Student: The target is a VOC domain-containing protein: MFDHLGFGVTNLAESKAFFLNALRPLGVSVAMESPYGVGLGRGGKPSMWLHETTEVPARLHIAIAADTRAEVDAFYSAALAAGGRDNGAPGLRPHYHPNYYAAFVIGPDGHNIEAVCHKAAQDVLAGQPK

The starting antibody Fv is: VH: EVQLVESGGGLVQPGGSLRLSCAASGYTFTSGRMNWVRQAPGKGLEWVGWISLATGKTTYAADFKRRFTFSLDTSKSTAYLQMNSLRAEDTAVYYCAKIAFFLSYSPEPSFVWGQGTLVTVSS VL: DIQMTQSPSSLSASVGDRVTITCSASQDVKLWLNWYQQKPGKAPKVLIYFASSLLSGVPSRFSGSGSGTDFTLTISSLQPEDFATYYCQQLLSDVSTFGQGTKVEIK

Structure prediction before any mutation:
């Protein structure tokens, strides 16, 4: 339903580095960039815009969809390695629904960044299509 | 409603210094970049550099990096351009221009130019 | 640095003419390009931002197109107040650059 999300950050280079590293396991890359802002997304389509400002929003909760539970695990490890703070290790959250598998990391400016998979766990073999 | 006013231009001898001011009214410094742009008499626009209004980080065109310094006084909503070791070729009208492409409260970017201040470097 | 080259350097035109000005970048600048109008003794004024977006309050006879390295400013029907010098500026790089300008004069 969202075409894109845009918000201000206190340090554009720091936030870019965090989101790019944390979200790369989910297929996210830089779609557009200049000194005035960075557009992140999948397939070269900017879906999340960051710009530098002293007037940042109140703490946000942003959840990114993952296709597999392994992607949620990879997001968590990558986000912590990128300097994020633990806010909920990968695991089921059955109070949302039975297959809600998610991880949470606090990113720059205190935002709660989540990756969530709604699918059941699947066996994956290297090079085998599903 | 938002205005930028440059001041501090004038006549100066080669080797001299000047500090230009760019005073903002109608808003506070929060986002975007304050650009400095000059125009020598009868010539085109030349980008001098910018300073981030959010962080104070600076970037200069190569020709100015050694002699020109940008700064901000956020309490006065004022940007400064310190020019040192001035030469005759630095004679120009100097503009400040606020450029911000992303605003939380507006559907459009913000582009605000001052009127310019003349710097003349002559013996 | 990314060099911006405008063409033509000057042109003469009559009221009502369609005027086209081009700007070529030495490197890909995506859509990070502004167009400016400047009249003698005045500060530059933004017409077009992000290559093709018309700034509010700018007459609809102005339009911008292009991406990457080649950009065009078009005035569909020139008016007396449009006689001015026009500049492009790339804003992709940390070091921003202007084109050399295109002077539009009355014929």
């Amino acid at each position: 339903m969202f075409d894109h999300l845009g918000f201000g950050v206190t340090n554009l280079a720091e936030s870019k580095a965090f989101f790019l590293n944390a979200l790369r396991p989910l297929g996210v890359s830089v779609a557009m960039e200049s000194p005035y802002g960075v557009g992140l997304g999948r397939g070269g389509k900017p879906s999340m815009w960051l710009h530098e400002t002293t007037e940042v929003p109140a703490r946000l909760h942003i959840a990114i969809a993952a296709d597999t539970r392994a992607e949620v695990d990879a997001f968590y490890s990558a986000a912590l390695a990128a300097g994020g703070r633990d806010n909920g290790a990968p695991g089921l959250r059955p109070h949302y629904h039975p297959n809600y598998y998610a991880a949470f990391v606090i990113g720059p400016d205190g935002h709660n960044i989540e990756a969530v998979c709604h699918k059941a766990a699947q066996d994956v073999l290297a090079g085998q299509p599903k | 409603e938002v205005q930028l006013v440059e001041s501090g231009g004038g006549l100066v001898q080669p080797g001299g210094s000047l500090r230009l001011s760019c005073a903002a009214s109608g808003y506070t410094f929060t986002s975007g970049r304050m650009n400095w742009v000059r125009q020598a008499p009868g010539k085109g626009l030349e980008w001098v550099g910018w300073i981030s209004l959010a962080t104070g980080k600076t970037t200069y065109a190569a020709d100015f990096k050694r002699r020109f310094t940008f700064s901000l006084d956020t309490s006065k909503s004022t940007a400064y351009l310190q020019m040192n070791s001035l030469r005759a070729e630095d004679t120009a009208v100097y503009y400040c221009a606020k450029i911000a492409f992303f605003l939380s409260y507006s559907p459009e970017p913000s582009f605000v130019w001052g009127q310019g201040t003349l710097v003349t470097v002559s013996s | 640095d990314i060099q911006m080259t405008q063409s033509p350097s000057s042109l003469s035109a009559s009221v009502g003419d369609r005027v086209t000005i081009t700007c070529s970048a030495s490197q890909d600048v995506k859509l990070w390009l502004n167009w400016y109008q400047q009249k003698p003794g005045k500060a530059p004024k933004v017409l077009i931002y992000f290559a093709s977006s018309l700034l509010s309050g700018v007459p609809s006879r102005f339009s911008g197109s292009g991406s990457g390295t080649d950009f065009t400013l078009t005035i569909s029907s020139l008016q007396p107040e449009d006689f001015a010098t026009y500049y492009c500026q790339q804003l992709l790089s940390d070091v921003s650059t202007f084109g050399q300008g295109t002077k539009v004069e009355i014929k």

Tutor: Every structure and binding outcome here is a computed prediction, not a measurement.

Student: Numbering each chain sequentially, heavy K57N replaces a lysine with no stable target contact. Does this mutant gain or lose affinity?

Tutor: Neither; predicted affinity is about unchanged, so the starting design remains the incumbent. Asparagine makes no lasting contact either.

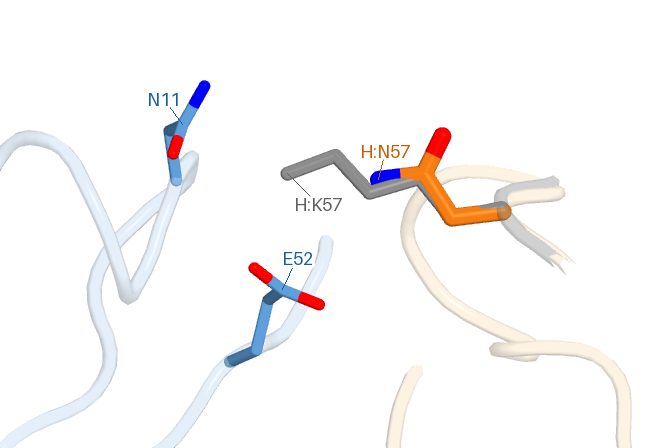
Heavy K57N, with the old side chain gray, the new one orange, and target Asn11 and Glu52 blue. Only one of the repeated predictions is pictured each time, with dashes for its possible hydrogen bonds; only those that persist from model to model count as bonds in the text.

Student: Light L91F changes a leucine resting against target Tyr36. Is it a downgrade from the incumbent?

Tutor: Yes, a predicted downgrade, so leucine stays. The mutant cannot be placed reliably on the target, so crowding by the larger ring is only a guess.

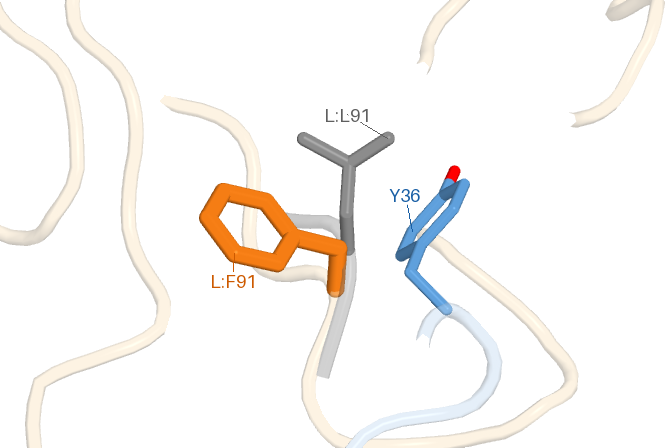
Light L91F beside target Tyr36.

Student: Light L92S replaces a leucine lying against target Ser34. Would binding be weaker or stronger?

Tutor: Stronger, by prediction, and this becomes the incumbent. Serine only grazes target Glu33, Ser34 and Pro35, but light Trp32 gains a hydrogen bond to the target's Glu33 backbone. Removing leucine may let that tryptophan settle differently.

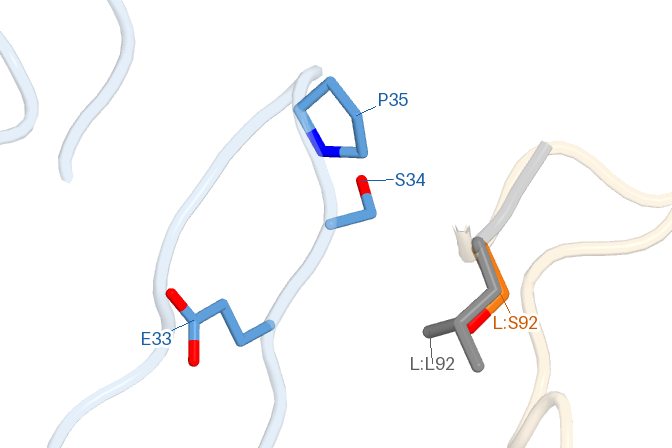
Light L92S with target Glu33, Ser34 and Pro35.

Student: Heavy G32N adds a side chain where glycine just brushes target Glu52. Does it gain or lose affinity?

Tutor: It loses predicted affinity and is dropped. Heavy Asn32 forms a backbone-to-backbone hydrogen bond with target Glu52, and heavy Ser52 also bonds to that glutamate. These gains don't explain the loss; perhaps the loop needs glycine's flexibility.

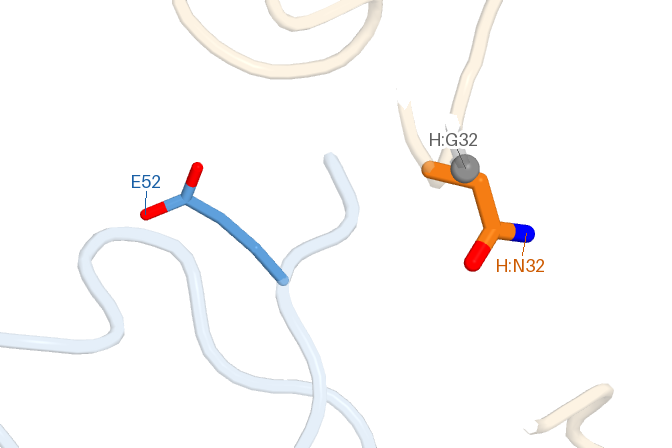
Heavy G32N with target Glu52.

Student: Light Trp32 contacts target Met32, Glu33, Ser34, Tyr36 and Trp49, besides making that hydrogen bond. Is light W32G a downgrade?

Tutor: Yes, a large predicted one, so tryptophan stays. No trustworthy bound arrangement emerges. Glycine presumably cannot replace either the broad indole surface or its hydrogen-bond donor.

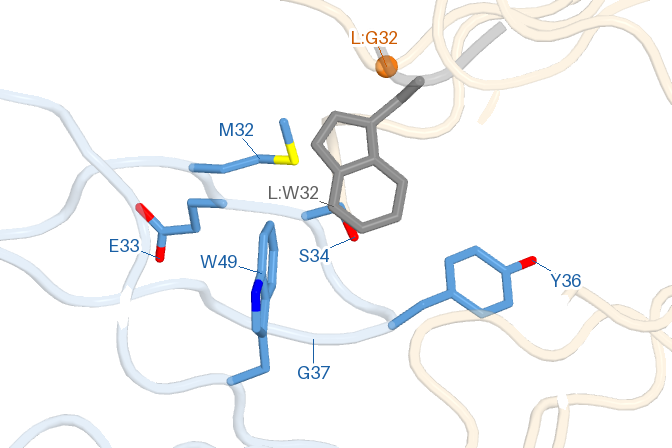
Light W32G with target Met32, Glu33, Ser34, Tyr36, Gly37 and Trp49.

Student: Heavy T55P/light L91D changes a threonine touching target Glu52 and the leucine against target Tyr36. Weaker or stronger?

Tutor: Far weaker in the prediction, and both are discarded. The complex is too uncertain to read. Burying a charge beside the tyrosine could be costly, and proline could distort its loop, but their effects can't be separated.

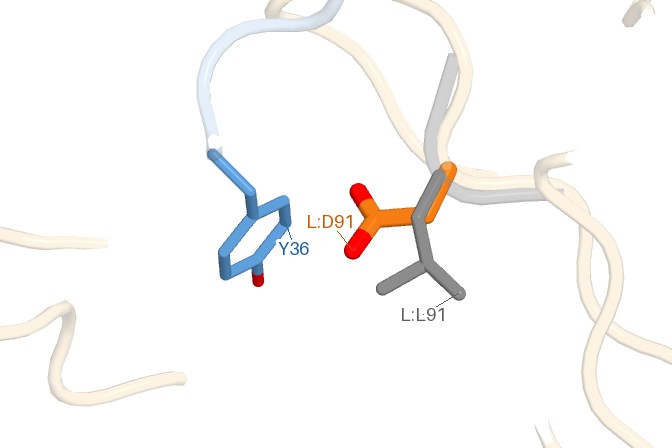
Light L91D, laid onto the earlier design's pose, with target Tyr36.

Student: In heavy R33L/Y105D, the arginine lies against target Pro35 and Tyr36, while the replaced tyrosine has no consistent contact. Does affinity rise or fall?

Tutor: Predicted affinity rises, making this the incumbent. Heavy Leu33 touches the same two residues, heavy Asp105 stays unengaged, and heavy Trp50 loses contact with target Tyr36. An uncharged side chain may suit those two target rings better, though neither substitution can be credited alone.

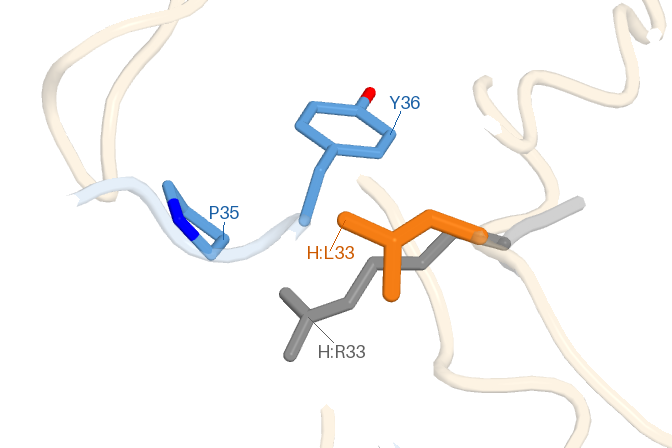
Heavy R33L with target Pro35 and Tyr36.

Student: Heavy Thr30 hydrogen-bonds through its backbone to target Thr53 and Thr54 and touches target Glu55. Heavy Ala54 meets target Glu52 and Thr53, and heavy Pro107 has no stable contact. Is heavy T30S/A54S/P107G a downgrade?

Tutor: No, essentially a lateral move in the predictions, and the incumbent stands. Both serines preserve the contacts, and glycine adds none. Backbone hydrogen bonds plausibly tolerate such a modest side-chain change.

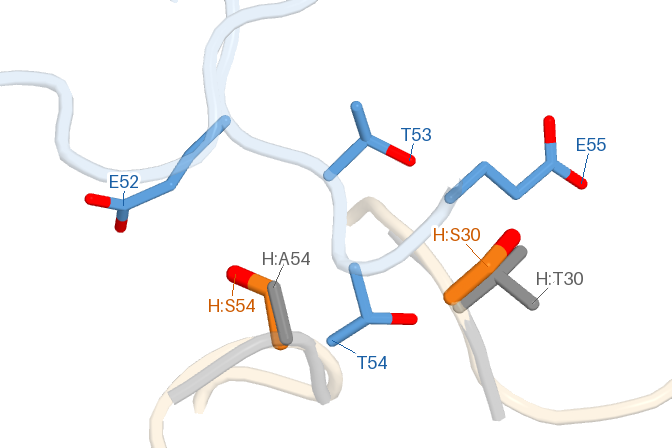
Heavy T30S/A54S with target Glu52, Thr53, Thr54 and Glu55.

Student: Light W32V/S93W replaces the tryptophan now against target Glu33, Ser34, Tyr36 and Trp49, and a serine skimming target Pro35. Would it bind weaker or stronger?

Tutor: Weaker, as modelled, so neither is kept. Light Val32 reaches only target Met32 and Ser34, light Trp93 merely skims the proline, and light Lys30 leaves target Met32. New hydrogen bonds join the heavy Phe102 backbone to target His51 and light Ser92 to the target's Glu33 backbone. They apparently cannot offset the lost aromatic packing.

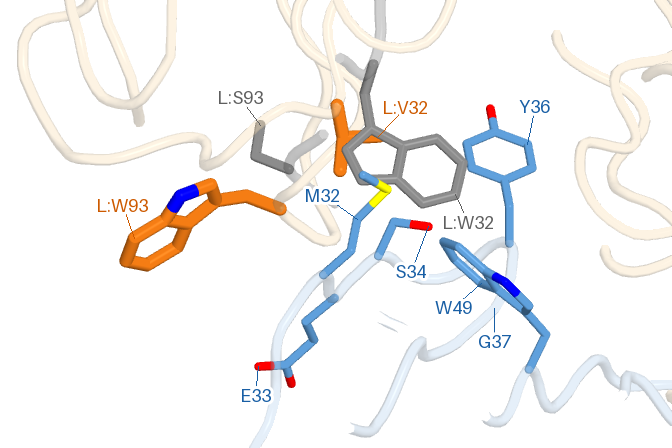
Light W32V/S93W with target Met32, Glu33, Ser34, Tyr36, Gly37 and Trp49.

Student: Light V95K replaces a valine without a lasting target contact. Tell me whether it gains or loses affinity.

Tutor: Neither; computed affinity is about the same, and the incumbent holds. Lysine finds no steady partner, which probably explains this, although light Trp32 picks up target Gly37.

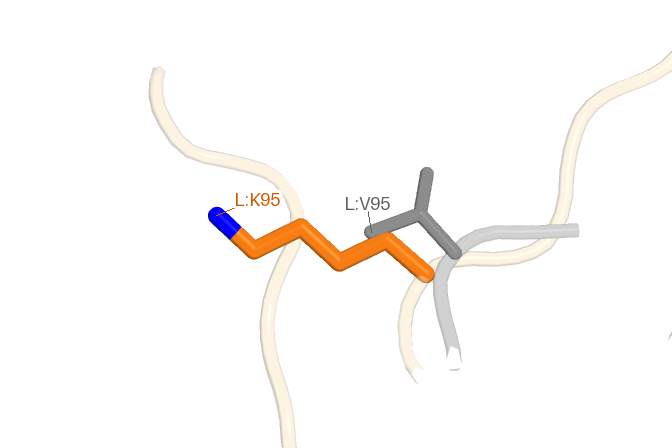
Light V95K, with no target residue close enough to draw.

Student: Heavy T30S/S31N/L33F alters the threonine along target Thr53 to Glu55, a serine touching target Thr53, and the leucine on target Pro35 and Tyr36. Should it count as a downgrade?

Tutor: No, it is predicted to be about level, and is not adopted. All three replacements keep their contacts, suggesting that heavy position 33 can accommodate either an aliphatic or an aromatic hydrophobe.

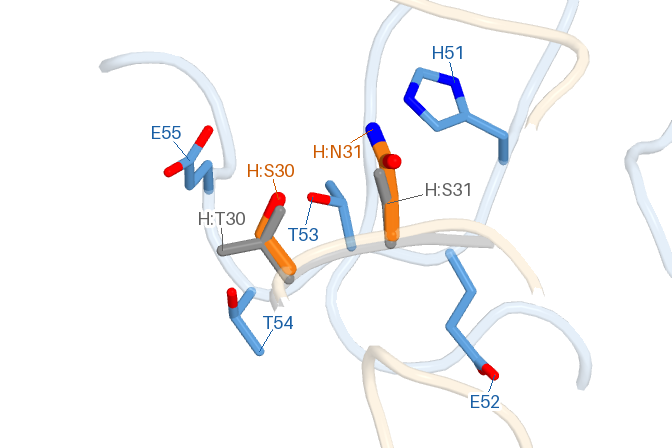
Heavy T30S/S31N with target His51 through Glu55.

Student: Heavy A100V/heavy S104P/light V95K changes three residues with no steady hold on the target. Weaker or stronger?

Tutor: Stronger, the prediction says, and all three enter the incumbent. None gains a stable contact, so contacts don't explain it. Light V95K alone makes little difference, which hints at the heavy pair; valine and proline might stiffen CDR-H3 in a useful shape.

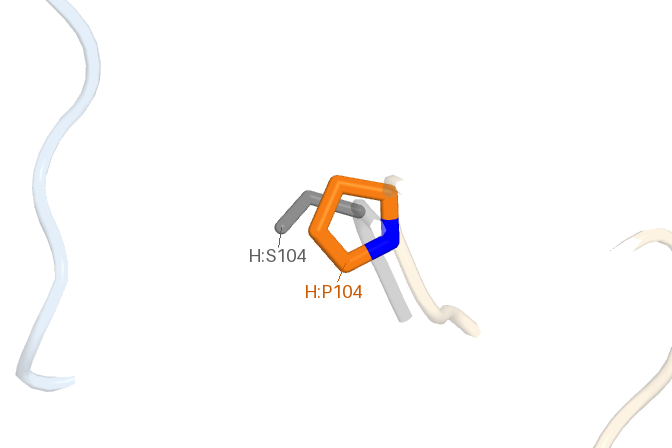
Heavy S104P, with no target residue near enough to show.

Student: Heavy Phe101 touches target Tyr36, heavy Phe102 touches target Tyr36, Trp49 and His51, and light Asp94 grazes target Pro35. Does heavy F101Y/heavy F102I/light D94N gain or lose affinity?

Tutor: It loses predicted affinity and is set aside. The new tyrosine and asparagine retain their predecessors' contacts, but heavy Ile102 loses target Tyr36, and light Lys30 loses target Met32. The missing ring at heavy 102 is a plausible cause, though not an isolated one.

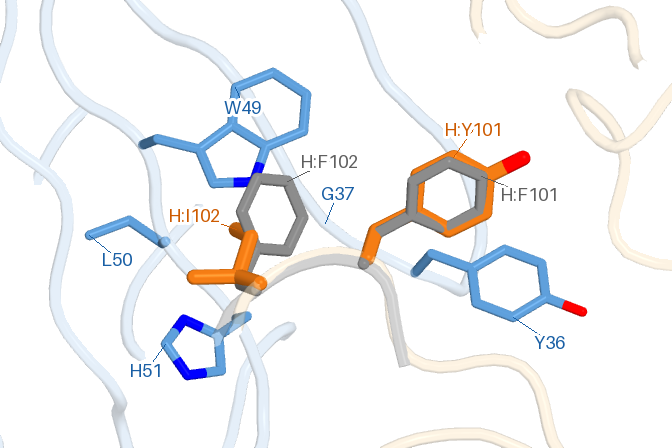
Heavy F101Y/F102I with target Tyr36, Gly37, Trp49, Leu50 and His51.

Student: Heavy F102L/light L91I changes that same phenylalanine and the leucine against target Tyr36. Is this a downgrade?

Tutor: Yes, by prediction, so the incumbent remains. Light Ile91 still meets the tyrosine, but heavy Leu102 keeps only target His51. Light Trp32 loses target Tyr36, and light Lys30 loses target Met32. Heavy Ser31 and Ser52 gain hydrogen bonds to target Thr53 and Glu52, respectively. Again, extra polar bonds seem a poor trade for aromatic packing, though either substitution could contribute.

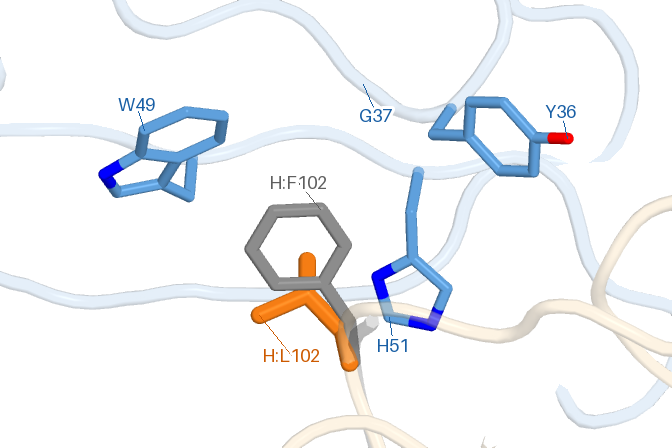
Heavy F102L with target Tyr36, Gly37, Trp49 and His51.

Student: Light S92I enlarges the serine brushing target Glu33, Ser34 and Pro35. Weaker or stronger?

Tutor: Probably neither; modelled binding is roughly equal, and serine stays. Isoleucine brushes the same residues, while light Trp32 loses its hydrogen bond and light Lys30 leaves target Met32. The earlier gain may therefore reflect removing leucine's particular shape more than small size or that bond.

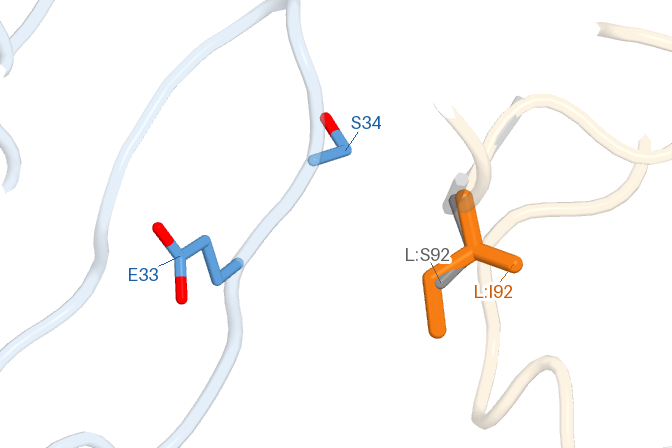
Light S92I with target Glu33 and Ser34.

Student: Light D94S replaces the aspartate at the edge of target Pro35. Does it gain or lose affinity?

Tutor: Neither; expected affinity hardly moves, and aspartate is retained. Serine makes the same glancing contact, so the charge seems to matter little.

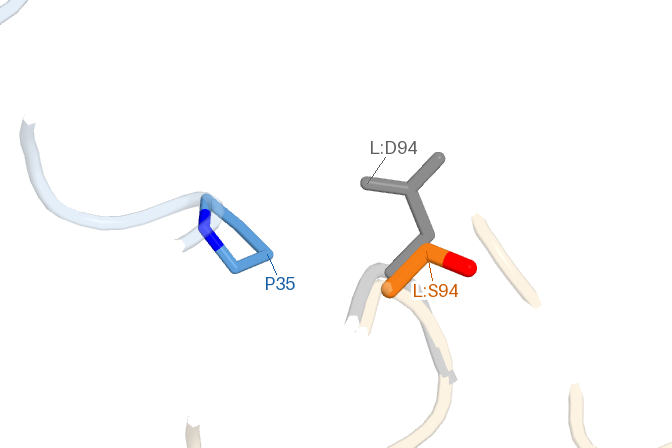
Light D94S with target Pro35.

Student: Which design comes out best overall?

Tutor: The incumbent carrying heavy R33L/A100V/S104P/Y105D and light L92S/V95K. It is predicted to bind far better than the start, with moderate confidence in its modelled interface.

Its sequence is: VH: EVQLVESGGGLVQPGGSLRLSCAASGYTFTSGLMNWVRQAPGKGLEWVGWISLATGKTTYAADFKRRFTFSLDTSKSTAYLQMNSLRAEDTAVYYCAKIVFFLPDSPEPSFVWGQGTLVTVSS VL: DIQMTQSPSSLSASVGDRVTITCSASQDVKLWLNWYQQKPGKAPKVLIYFASSLLSGVPSRFSGSGSGTDFTLTISSLQPEDFATYYCQQLSSDKSTFGQGTKVEIK

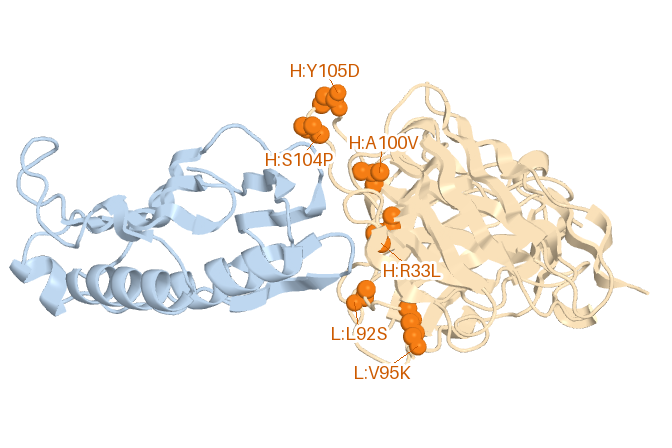
The final complex, with the target pale blue, the binder pale orange, and side chains differing from the start as orange spheres.

Student: What does this target want from a binder?

Tutor: The predictions favor a largely hydrophobic enclosure for target Tyr36, formed by heavy Leu33, Ile99, Phe101 and Phe102 and light Trp32 and Leu91, with a hydrogen bond from heavy Asn35. They most clearly favor tryptophan at light 32 and leucine at light 91. Combined substitutions also point to phenylalanine at heavy 102 and a hydrophobe at heavy 33.

Nearby, light Lys30, Leu31 and Phe50 cover target Met32. Along target Glu52 to Glu55, the backbone of heavy 30 supplies hydrogen bonds, and small polar replacements at heavy 30, 31 and 54 appear tolerated. Glycine is preferred to asparagine at heavy 32, and CDR-H3 positions away from the target may repay exploration.

The predictions disfavor shrinking the aromatics that bridge target Tyr36 and Trp49, adding bulk or possibly charge at light 91, and trading that packing for extra hydrogen bonds.